Designing a minibinder against an RloB domain-containing protein

The target is a bacterial RloB domain-containing protein, possibly just one domain of it, and the binder is a helical miniprotein of 70 residues.

Target sequence: MKKEKSRGSRRMKQVILVLCEGETEECYVDMLRQKYRLPIKVISKIVGQKINQRLIDRHKKELRINAADKIQCYLMYDADVKKVVDTIKQCDATSLLSNPCIEIWFLAHIEKINSQIIDVNKCLQKLQMHSEWNTYIKGSLSLIQQEVLWKNRNVAKDNIVSNTESGKAFSNLSVFIDELNKQQD

Starting binder: MPFDQFQFTEEQRKAMTLEQFKAYLEEYLELFHELRRASKGGGEEEQAQLEQYRQALARDYRAYLRRASQ

Predicted structure:
Amino acid sequence: MKKEKSRGSRRMKQVILVLCEGETEECYVDMLRQKYRLPIKVISKIVGQKINQRLIDRHKKELRINAADKIQCYLMYDADVKKVVDTIKQCDATSLLSNPCIEIWFLAHIEKINSQIIDVNKCLQKLQMHSEWNTYIKGSLSLIQQEVLWKNRNVAKDNIVSNTESGKAFSNLSVFIDELNKQQD
Amino acid sequence: MPFDQFQFTEEQRKAMTLEQFKAYLEEYLELFHELRRASKGGGEEEQAQLEQYRQALARDYRAYLRRASQ
């Protein structure tokens, strides 16, 4: 059986790149990376609302250290601005969308989501009614909040619809969890 | 020391309109994250100070959300 040389022929590595609208998305992805401890690289970068294919290609090019590396790109965004959503869906990347905001996905970890929660303030207020979440601020997850998201990561999808119907709360972030679970196997 | 930037008195909170309150909280949230990034890898005292700022900011956000819900 032929032994592969690690110095002369680096094995192809899969890299997961998550381009994030803001700090909350980055914080969430970083938490998942630390909890999963996958043998592949999971990288998050804040790029804001001005996302397009040229920006995606630039980030992929900057990340590619070896020609054999494969970069799987995700765009993690709130679905509250139609033009941004339309642009994201046309990009060569997988969209991860939450309406009205990523906190609806966090709330889905602890309760069934009323699809009429389309106001960011109401979403945040409902989240903060839970004792583990009354100290929540955007862009920061306490250890207890991280444990809630970790513990319930596989059942949160049962509490919220994943489609993009206009005027209703949704999140398809379970697509990302399913991918990370697949990488664990 | 920017501790007073993360503390509103009850009278200050009541004097602000909802729009003013939200605008200040968003400004303070941005300042908090600038401090958090600058303090990455800092010692226990720096992290304890950041936690005090986080708690104060969270308290004010809850007060804002209560007012916004009417």

All structures and binding changes described here are computed predictions rather than measurements.

The starting design meets the target with its second and third helices. Binder residues Leu29, Phe32, Arg54 and Leu57 gather around Ile137 in a target loop, while the binder's His33, Arg54 and Arg62 hydrogen-bond to the target backbone nearby. Further along helix 3, Leu65 and Ser69 rest against the target helix bearing Gln125, and on helix 2, Arg37 forms a salt bridge with target Glu23. Each design below is made from, and compared with, the best one so far, called the parent sequence.

1. The first design has leucine in place of Arg36, phenylalanine in place of Leu57 and glutamine in place of Ala58. Arg36, on helix 2, grazes target Glu23 and Gly139, while on helix 3, Leu57 contacts target Ile137 and Ala58 contacts target Thr135. Here the edits sharply lower predicted binding. No reliable pose emerges. The larger helix 3 side chains may crowd the target loop, but no single edit can be blamed.

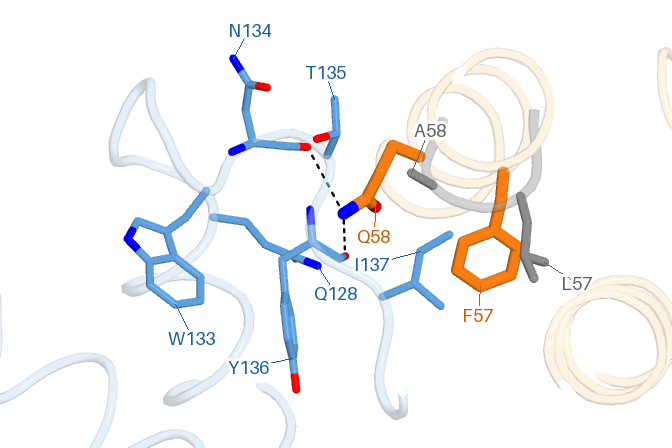
Glutamine in place of Ala58 and phenylalanine in place of Leu57 near target Thr135 and Ile137, with old side chains gray, new ones orange and target residues blue. Only one of the repeated predictions is pictured each time, with dashes for its possible hydrogen bonds; some don't hold up in repeat predictions, and the text doesn't count them.

2. This design puts phenylalanine in place of Leu29, which touches target Ile137, and lysine in place of Arg62, which lies against target Asn134 and hydrogen-bonds to its backbone. One would expect it to bind more weakly than the parent sequence. Its placement is uncertain. Lysine keeps the charge but lacks arginine's broad hydrogen-bonding head, and phenylalanine adds bulk, so either could contribute.

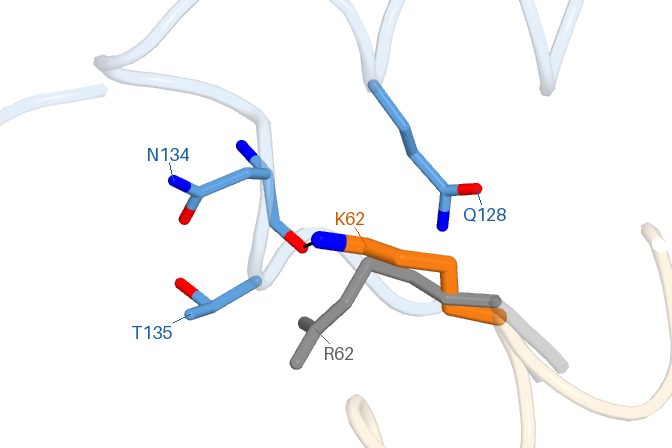
Lysine in place of Arg62, with target Gln128, Asn134 and Thr135.

3. Tyrosine goes in place of Leu65, which rests on Asn121, Leu124 and Gln125 of the target helix. In this variant, predicted recognition of the target is greatly improved, and it becomes the parent sequence. Tyr65 keeps those contacts and also reaches target Gln128. Binder Ala68 and Ser69 settle against target Asn121, and Ser69 against target Lys122, although binder His33 leaves target Glu23. A long ring with a polar tip probably covers this partly greasy, partly polar surface better than leucine does.

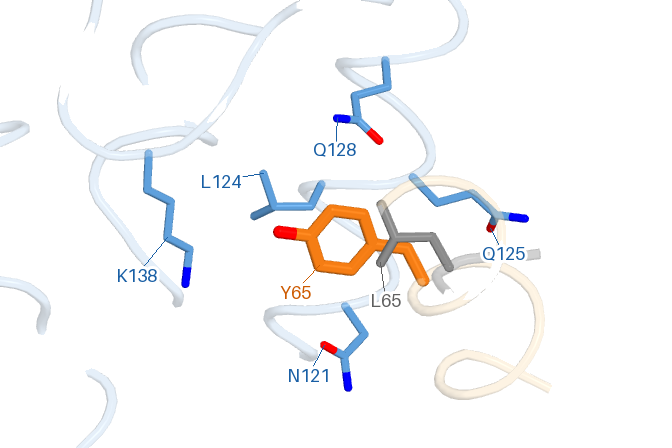
Tyrosine in place of Leu65, with target Asn121, Leu124, Gln125 and Gln128.

4. Helix 3 takes phenylalanine in place of Leu57, lysine in place of Arg62 and arginine in place of Ser69. Leu57 touches target Ile137, Arg62 meets target Gln128 and Asn134, and Ser69 hydrogen-bonds to target Gln125. With these edits, modelled binding weakens greatly. No dependable pose is available to explain it, though the edits at 57 and 62 have each appeared in a weaker design already.

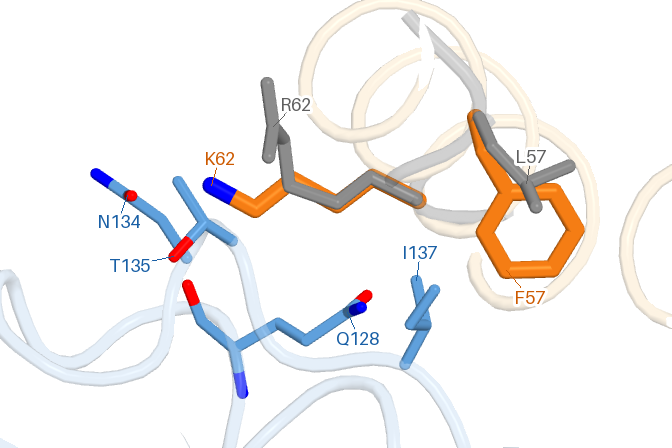
Lysine in place of Arg62 and phenylalanine in place of Leu57, laid onto the parent's pose near target Gln128, Asn134 and Ile137.

5. Aspartate goes in place of Phe3, a binder loop residue with no lasting target contact. This variant is expected to show binding on par with the parent sequence, and the edit is not kept. Asp3 also stays clear of the target, which probably explains why so drastic a chemical change matters so little.

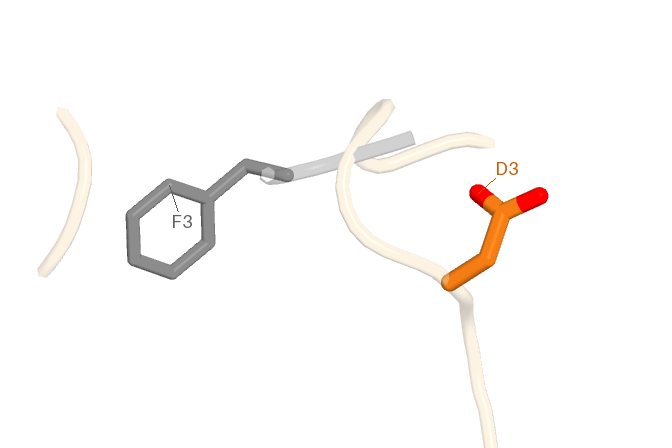
Aspartate in place of Phe3, with the old binder laid onto the new pose and no target residue near enough to draw.

6. Next is glutamine in place of Arg54, which in the parent sequence leans on target Ile137 and hydrogen-bonds to target Ser140. The prediction against the target: essentially no change in affinity, so the parent stays. Gln54 still touches Ile137 and bonds to the backbone of target Thr135, suggesting that a neutral hydrogen-bond donor serves as well as a charged one.

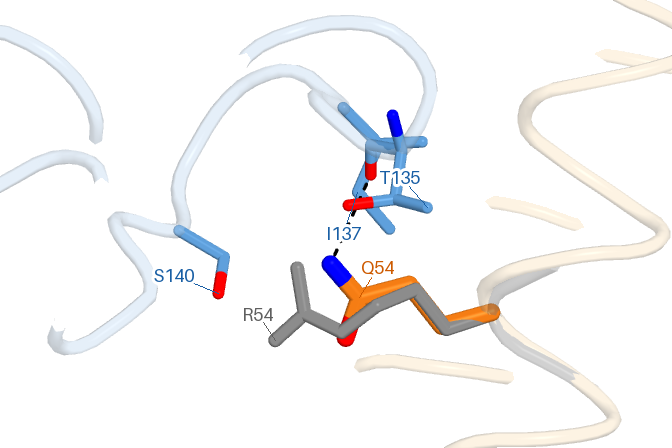
Glutamine in place of Arg54, with target Thr135, Ile137 and Ser140.

7. This design has tyrosine in place of Phe32, which contacts target Ile137, and valine in place of Tyr53, a helix 3 residue without a stable target contact. Here the pair raises predicted binding, and both edits carry forward. Tyr32 still lies against Ile137 and Val53 remains off the interface, so the contacts neither explain the gain nor show which edit supplies it.

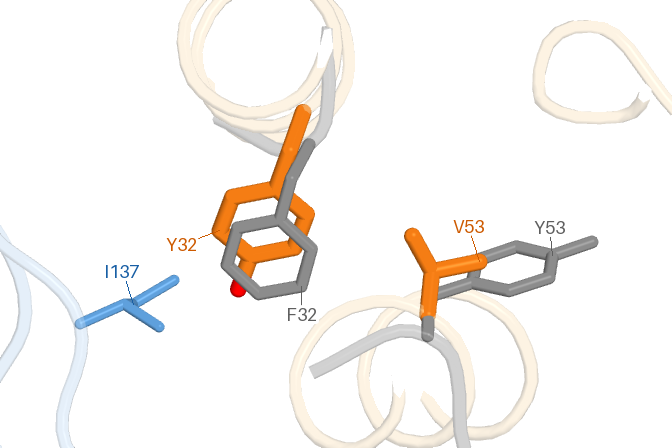
Tyrosine in place of Phe32 and valine in place of Tyr53, with target Ile137.

8. Leucine goes in place of Ala68, which touches target Asn121 near the end of helix 3. One would expect this variant to bind far more weakly than the parent sequence. Leu68 still meets Asn121, but its neighbor Ser69 loses contact with target Asn121 and Lys122, along with its hydrogen bond to target Gln125. The larger side chain probably props the helix end away from the target.

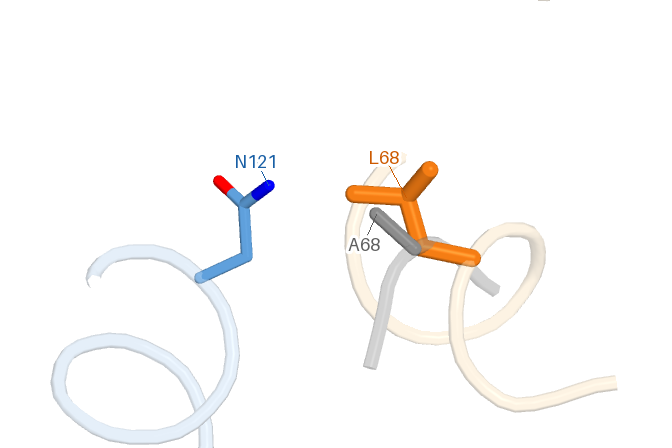
Leucine in place of Ala68, with target Asn121.

9. Proline goes in place of both Arg36, which now has no persistent target contact, and Arg62, which meets target Gln128 and Asn134. In this variant, computed recognition is much poorer than in the parent sequence. The binder finds no convincing position. Proline lacks the backbone amide hydrogen that a helix relies on, so both binding helices may be distorted.

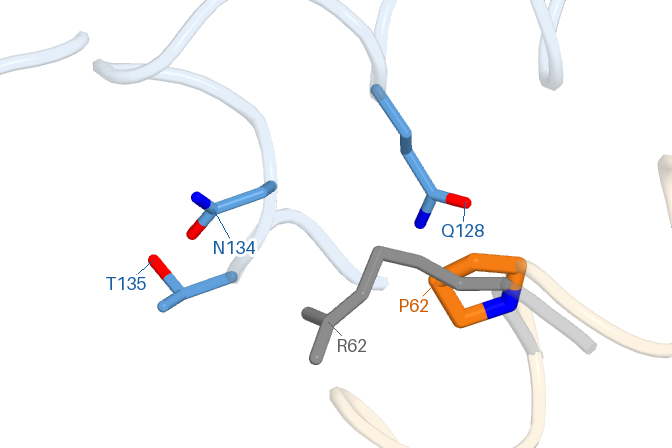
Proline in place of Arg62, laid onto the parent's pose near target Gln128, Asn134 and Thr135.

10. This design combines alanine in place of Leu29, glutamine in place of Arg54 and valine in place of Leu57. All the old residues touch target Ile137, and Arg54 now bonds to the backbone of target Thr135. With these edits, predicted binding improves, giving a new parent sequence. Ala29 only brushes Ile137, while Gln54 and Val57 stay against it. Gln54 keeps the backbone bond and also nestles against Thr135, and binder Arg36 reaches target Ser140. Smaller side chains may let the target loop settle closer, though the credit belongs to the set.

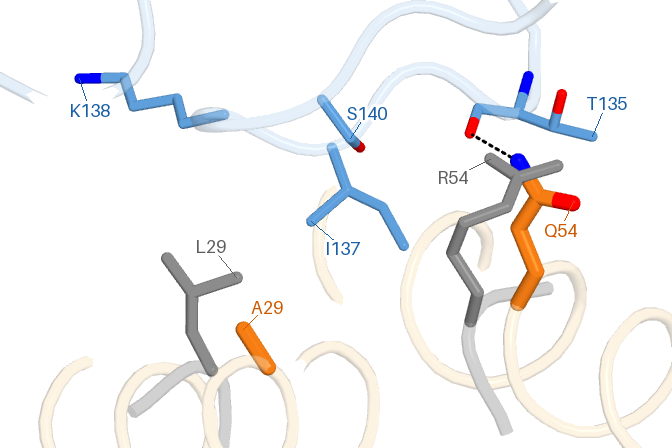
Glutamine in place of Arg54 and alanine in place of Leu29, with target Thr135, Ile137 and Ser140.

11. The edits are alanine in place of Leu25, lysine in place of Arg36 and arginine in place of Gln54. Leu25, on helix 2, is off the interface, Arg36 touches target Ser140, and Gln54 meets target Thr135 and Ile137. This variant is expected to show much weaker binding than the parent sequence. Lys36 hydrogen-bonds to Ser140 and Arg54 keeps the Thr135 backbone bond, so the contacts explain little. Trimming Leu25 might loosen the binder's own core.

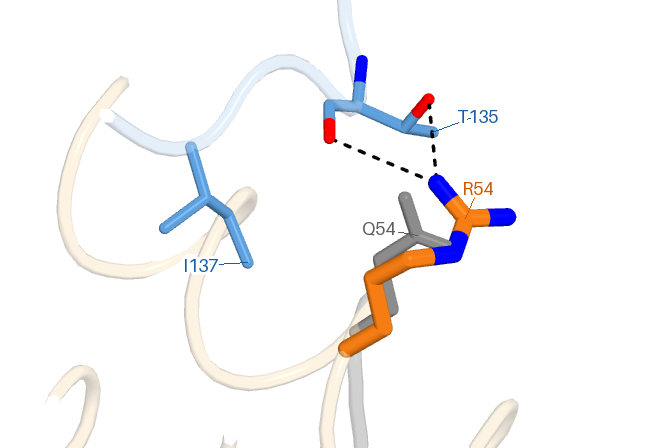
Arginine in place of Gln54, with target Thr135 and Ile137.

12. Isoleucine goes in place of Arg13, on helix 1, which has no regular contact with the target. The computed result: a large loss in affinity. No trustworthy pose remains, and direct contacts cannot account for that. An effect on the binder's fold is one possibility.

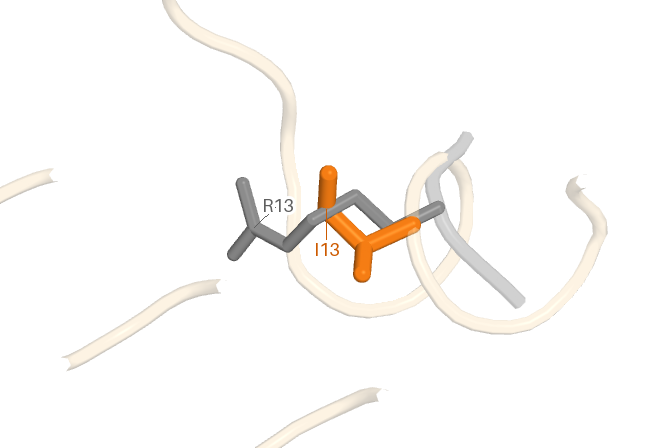
Isoleucine in place of Arg13, laid onto the parent's pose, with no target residue near enough to draw.

13. This design has valine in place of Ala29, tyrosine in place of Arg37 and arginine in place of Ser69. Ala29 skims target Ile137, Arg37 now only grazes target Glu23, and Ser69 meets target Asn121, Lys122 and Gln125. Here the edits lower predicted binding steeply. The pose is unresolved. Every edit adds bulk or shape where space may be limited, but their effects cannot be separated.

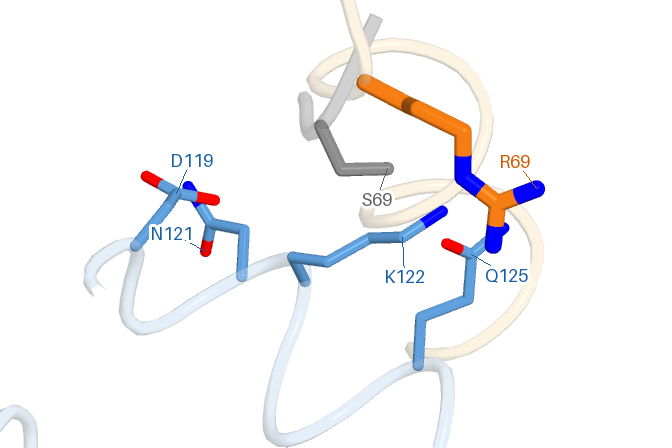
Arginine in place of Ser69, laid onto the parent's pose near target Asp119, Asn121, Lys122 and Gln125.

14. Tyrosine goes in place of His33, the helix 2 residue that hydrogen-bonds to the backbone of target Lys138 and lies against target Gly139. One would expect far weaker binding than with the parent sequence. Tyr33 keeps the bond but rests on target Ile137 instead of Gly139, and binder Arg36 loses target Ser140. The longer ring seems to fit this loop less well.

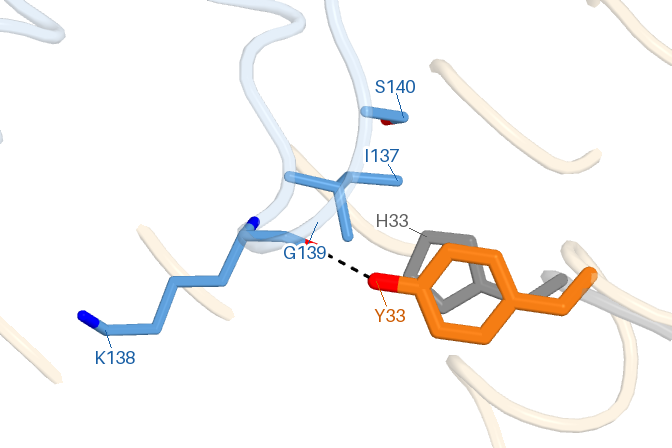
Tyrosine in place of His33, with target Ile137, Lys138, Gly139 and Ser140.

15. Threonine goes in place of His33, the partner of target Lys138 and Gly139. In this variant, predicted recognition is far poorer than in the parent sequence. Thr33 makes no sustained contact, probably because it is too short. Together with the tyrosine result, this suggests that the site needs histidine's particular reach and shape.

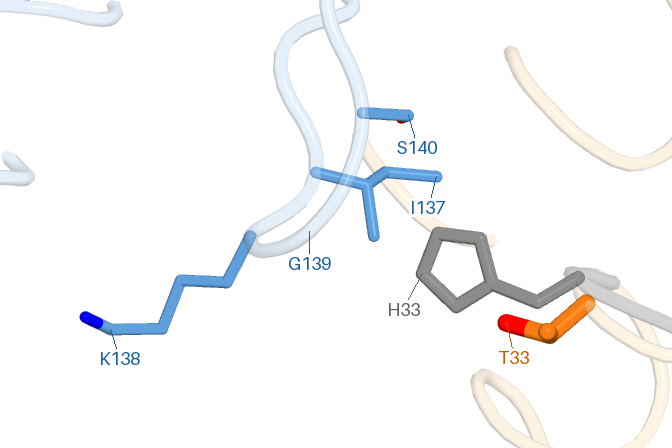
Threonine in place of His33, with target Ile137, Lys138, Gly139 and Ser140.

16. Tyrosine goes in place of Ser69, which sits against target Asn121 and Lys122 and hydrogen-bonds to target Gln125. With this edit, modelled binding weakens sharply. Tyr69 touches target Asp119 and Lys122 but gives up Asn121 and the Gln125 bond. A small polar residue apparently fits best, consistent with both designs carrying arginine here.

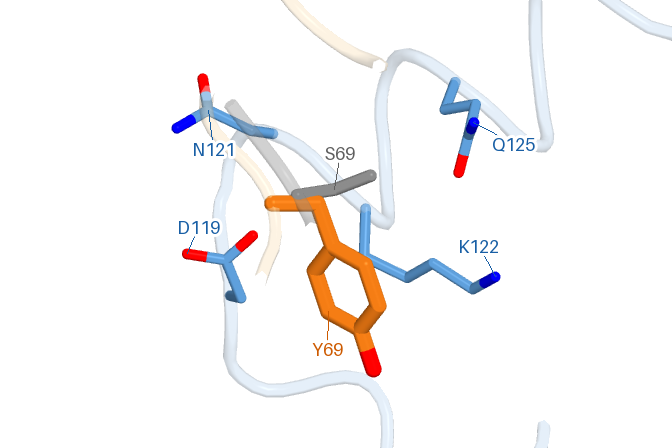
Tyrosine in place of Ser69, with target Asp119, Asn121, Lys122 and Gln125.

17. This design puts phenylalanine in place of Arg36, which contacts target Ser140, and glutamine in place of Tyr61, a helix 3 residue that brushes target Gln128. It is expected to show much weaker binding than the parent sequence. Phe36 has no firm contact, and Gln61 only skims target Gln128, Tyr136 and Ile137. The cause could be the lost Ser140 contact, lost support from the Tyr61 ring, or both.

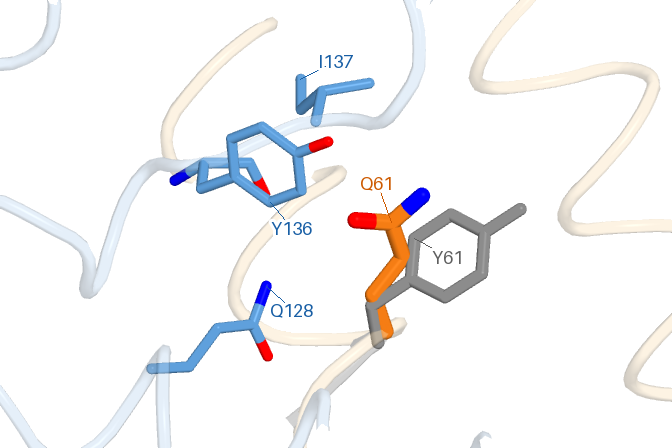
Glutamine in place of Tyr61, with target Gln128, Tyr136 and Ile137.

18. Histidine goes in place of Tyr65, which covers target Asn121, Leu124, Gln125 and Gln128. The prediction against the target: a loss in affinity. His65 hydrogen-bonds to Asn121 and keeps Leu124 and Gln125, and binder Arg66 now touches Gln125, but position 65 no longer reaches Gln128. The new contacts apparently do not make up for the smaller ring.

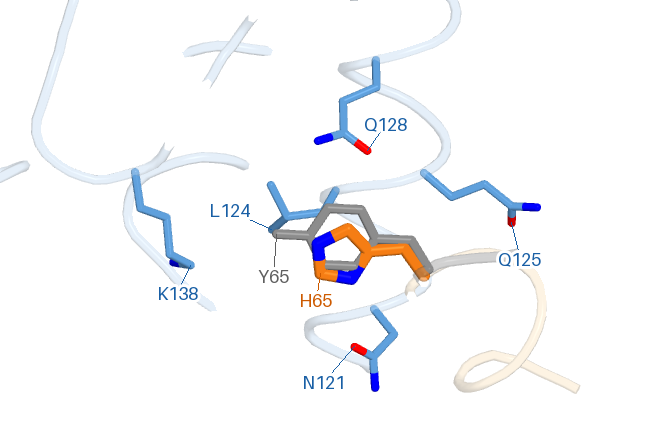
Histidine in place of Tyr65, with target Asn121, Leu124, Gln125 and Gln128.

Design 10 is the best overall, with a confidently modelled interface and predicted binding far stronger than at the start. It carries alanine in place of Leu29, tyrosine in place of Phe32, valine in place of Tyr53, glutamine in place of Arg54, valine in place of Leu57 and tyrosine in place of Leu65.

Final binder: MPFDQFQFTEEQRKAMTLEQFKAYLEEYAELYHELRRASKGGGEEEQAQLEQVQQAVARDYRAYYRRASQ

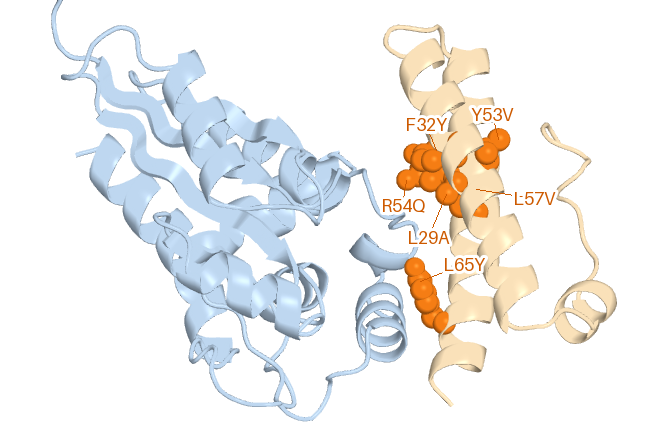
The whole final complex, with the target pale blue, the binder pale orange and side chains that differ from the start as orange spheres.

The predictions favor a binder that holds both the target helix from Asn121 to Gln128 and the target loop around Ile137. Against the helix, they favor a large aromatic side chain at binder position 65, where tyrosine gives the clearest single gain, followed by a small Ala68 and a small, hydrogen-bonding Ser69. Along the loop, they favor donors to the target backbone: histidine at binder position 33, glutamine or arginine at 54, and probably arginine at 62. Binder Tyr32 and Val57 flank target Ile137, with alanines at 29 and 58 and Arg36 against target Ser140, though these preferences rest on combined edits. The predictions argue against bulk at 68 and 69, against tyrosine or threonine at 33, and, less directly, against larger residues at 29 and 57 or prolines in the binding helices. Positions off the interface also call for care, since isoleucine in place of the binder's Arg13 alone costs much of the predicted binding.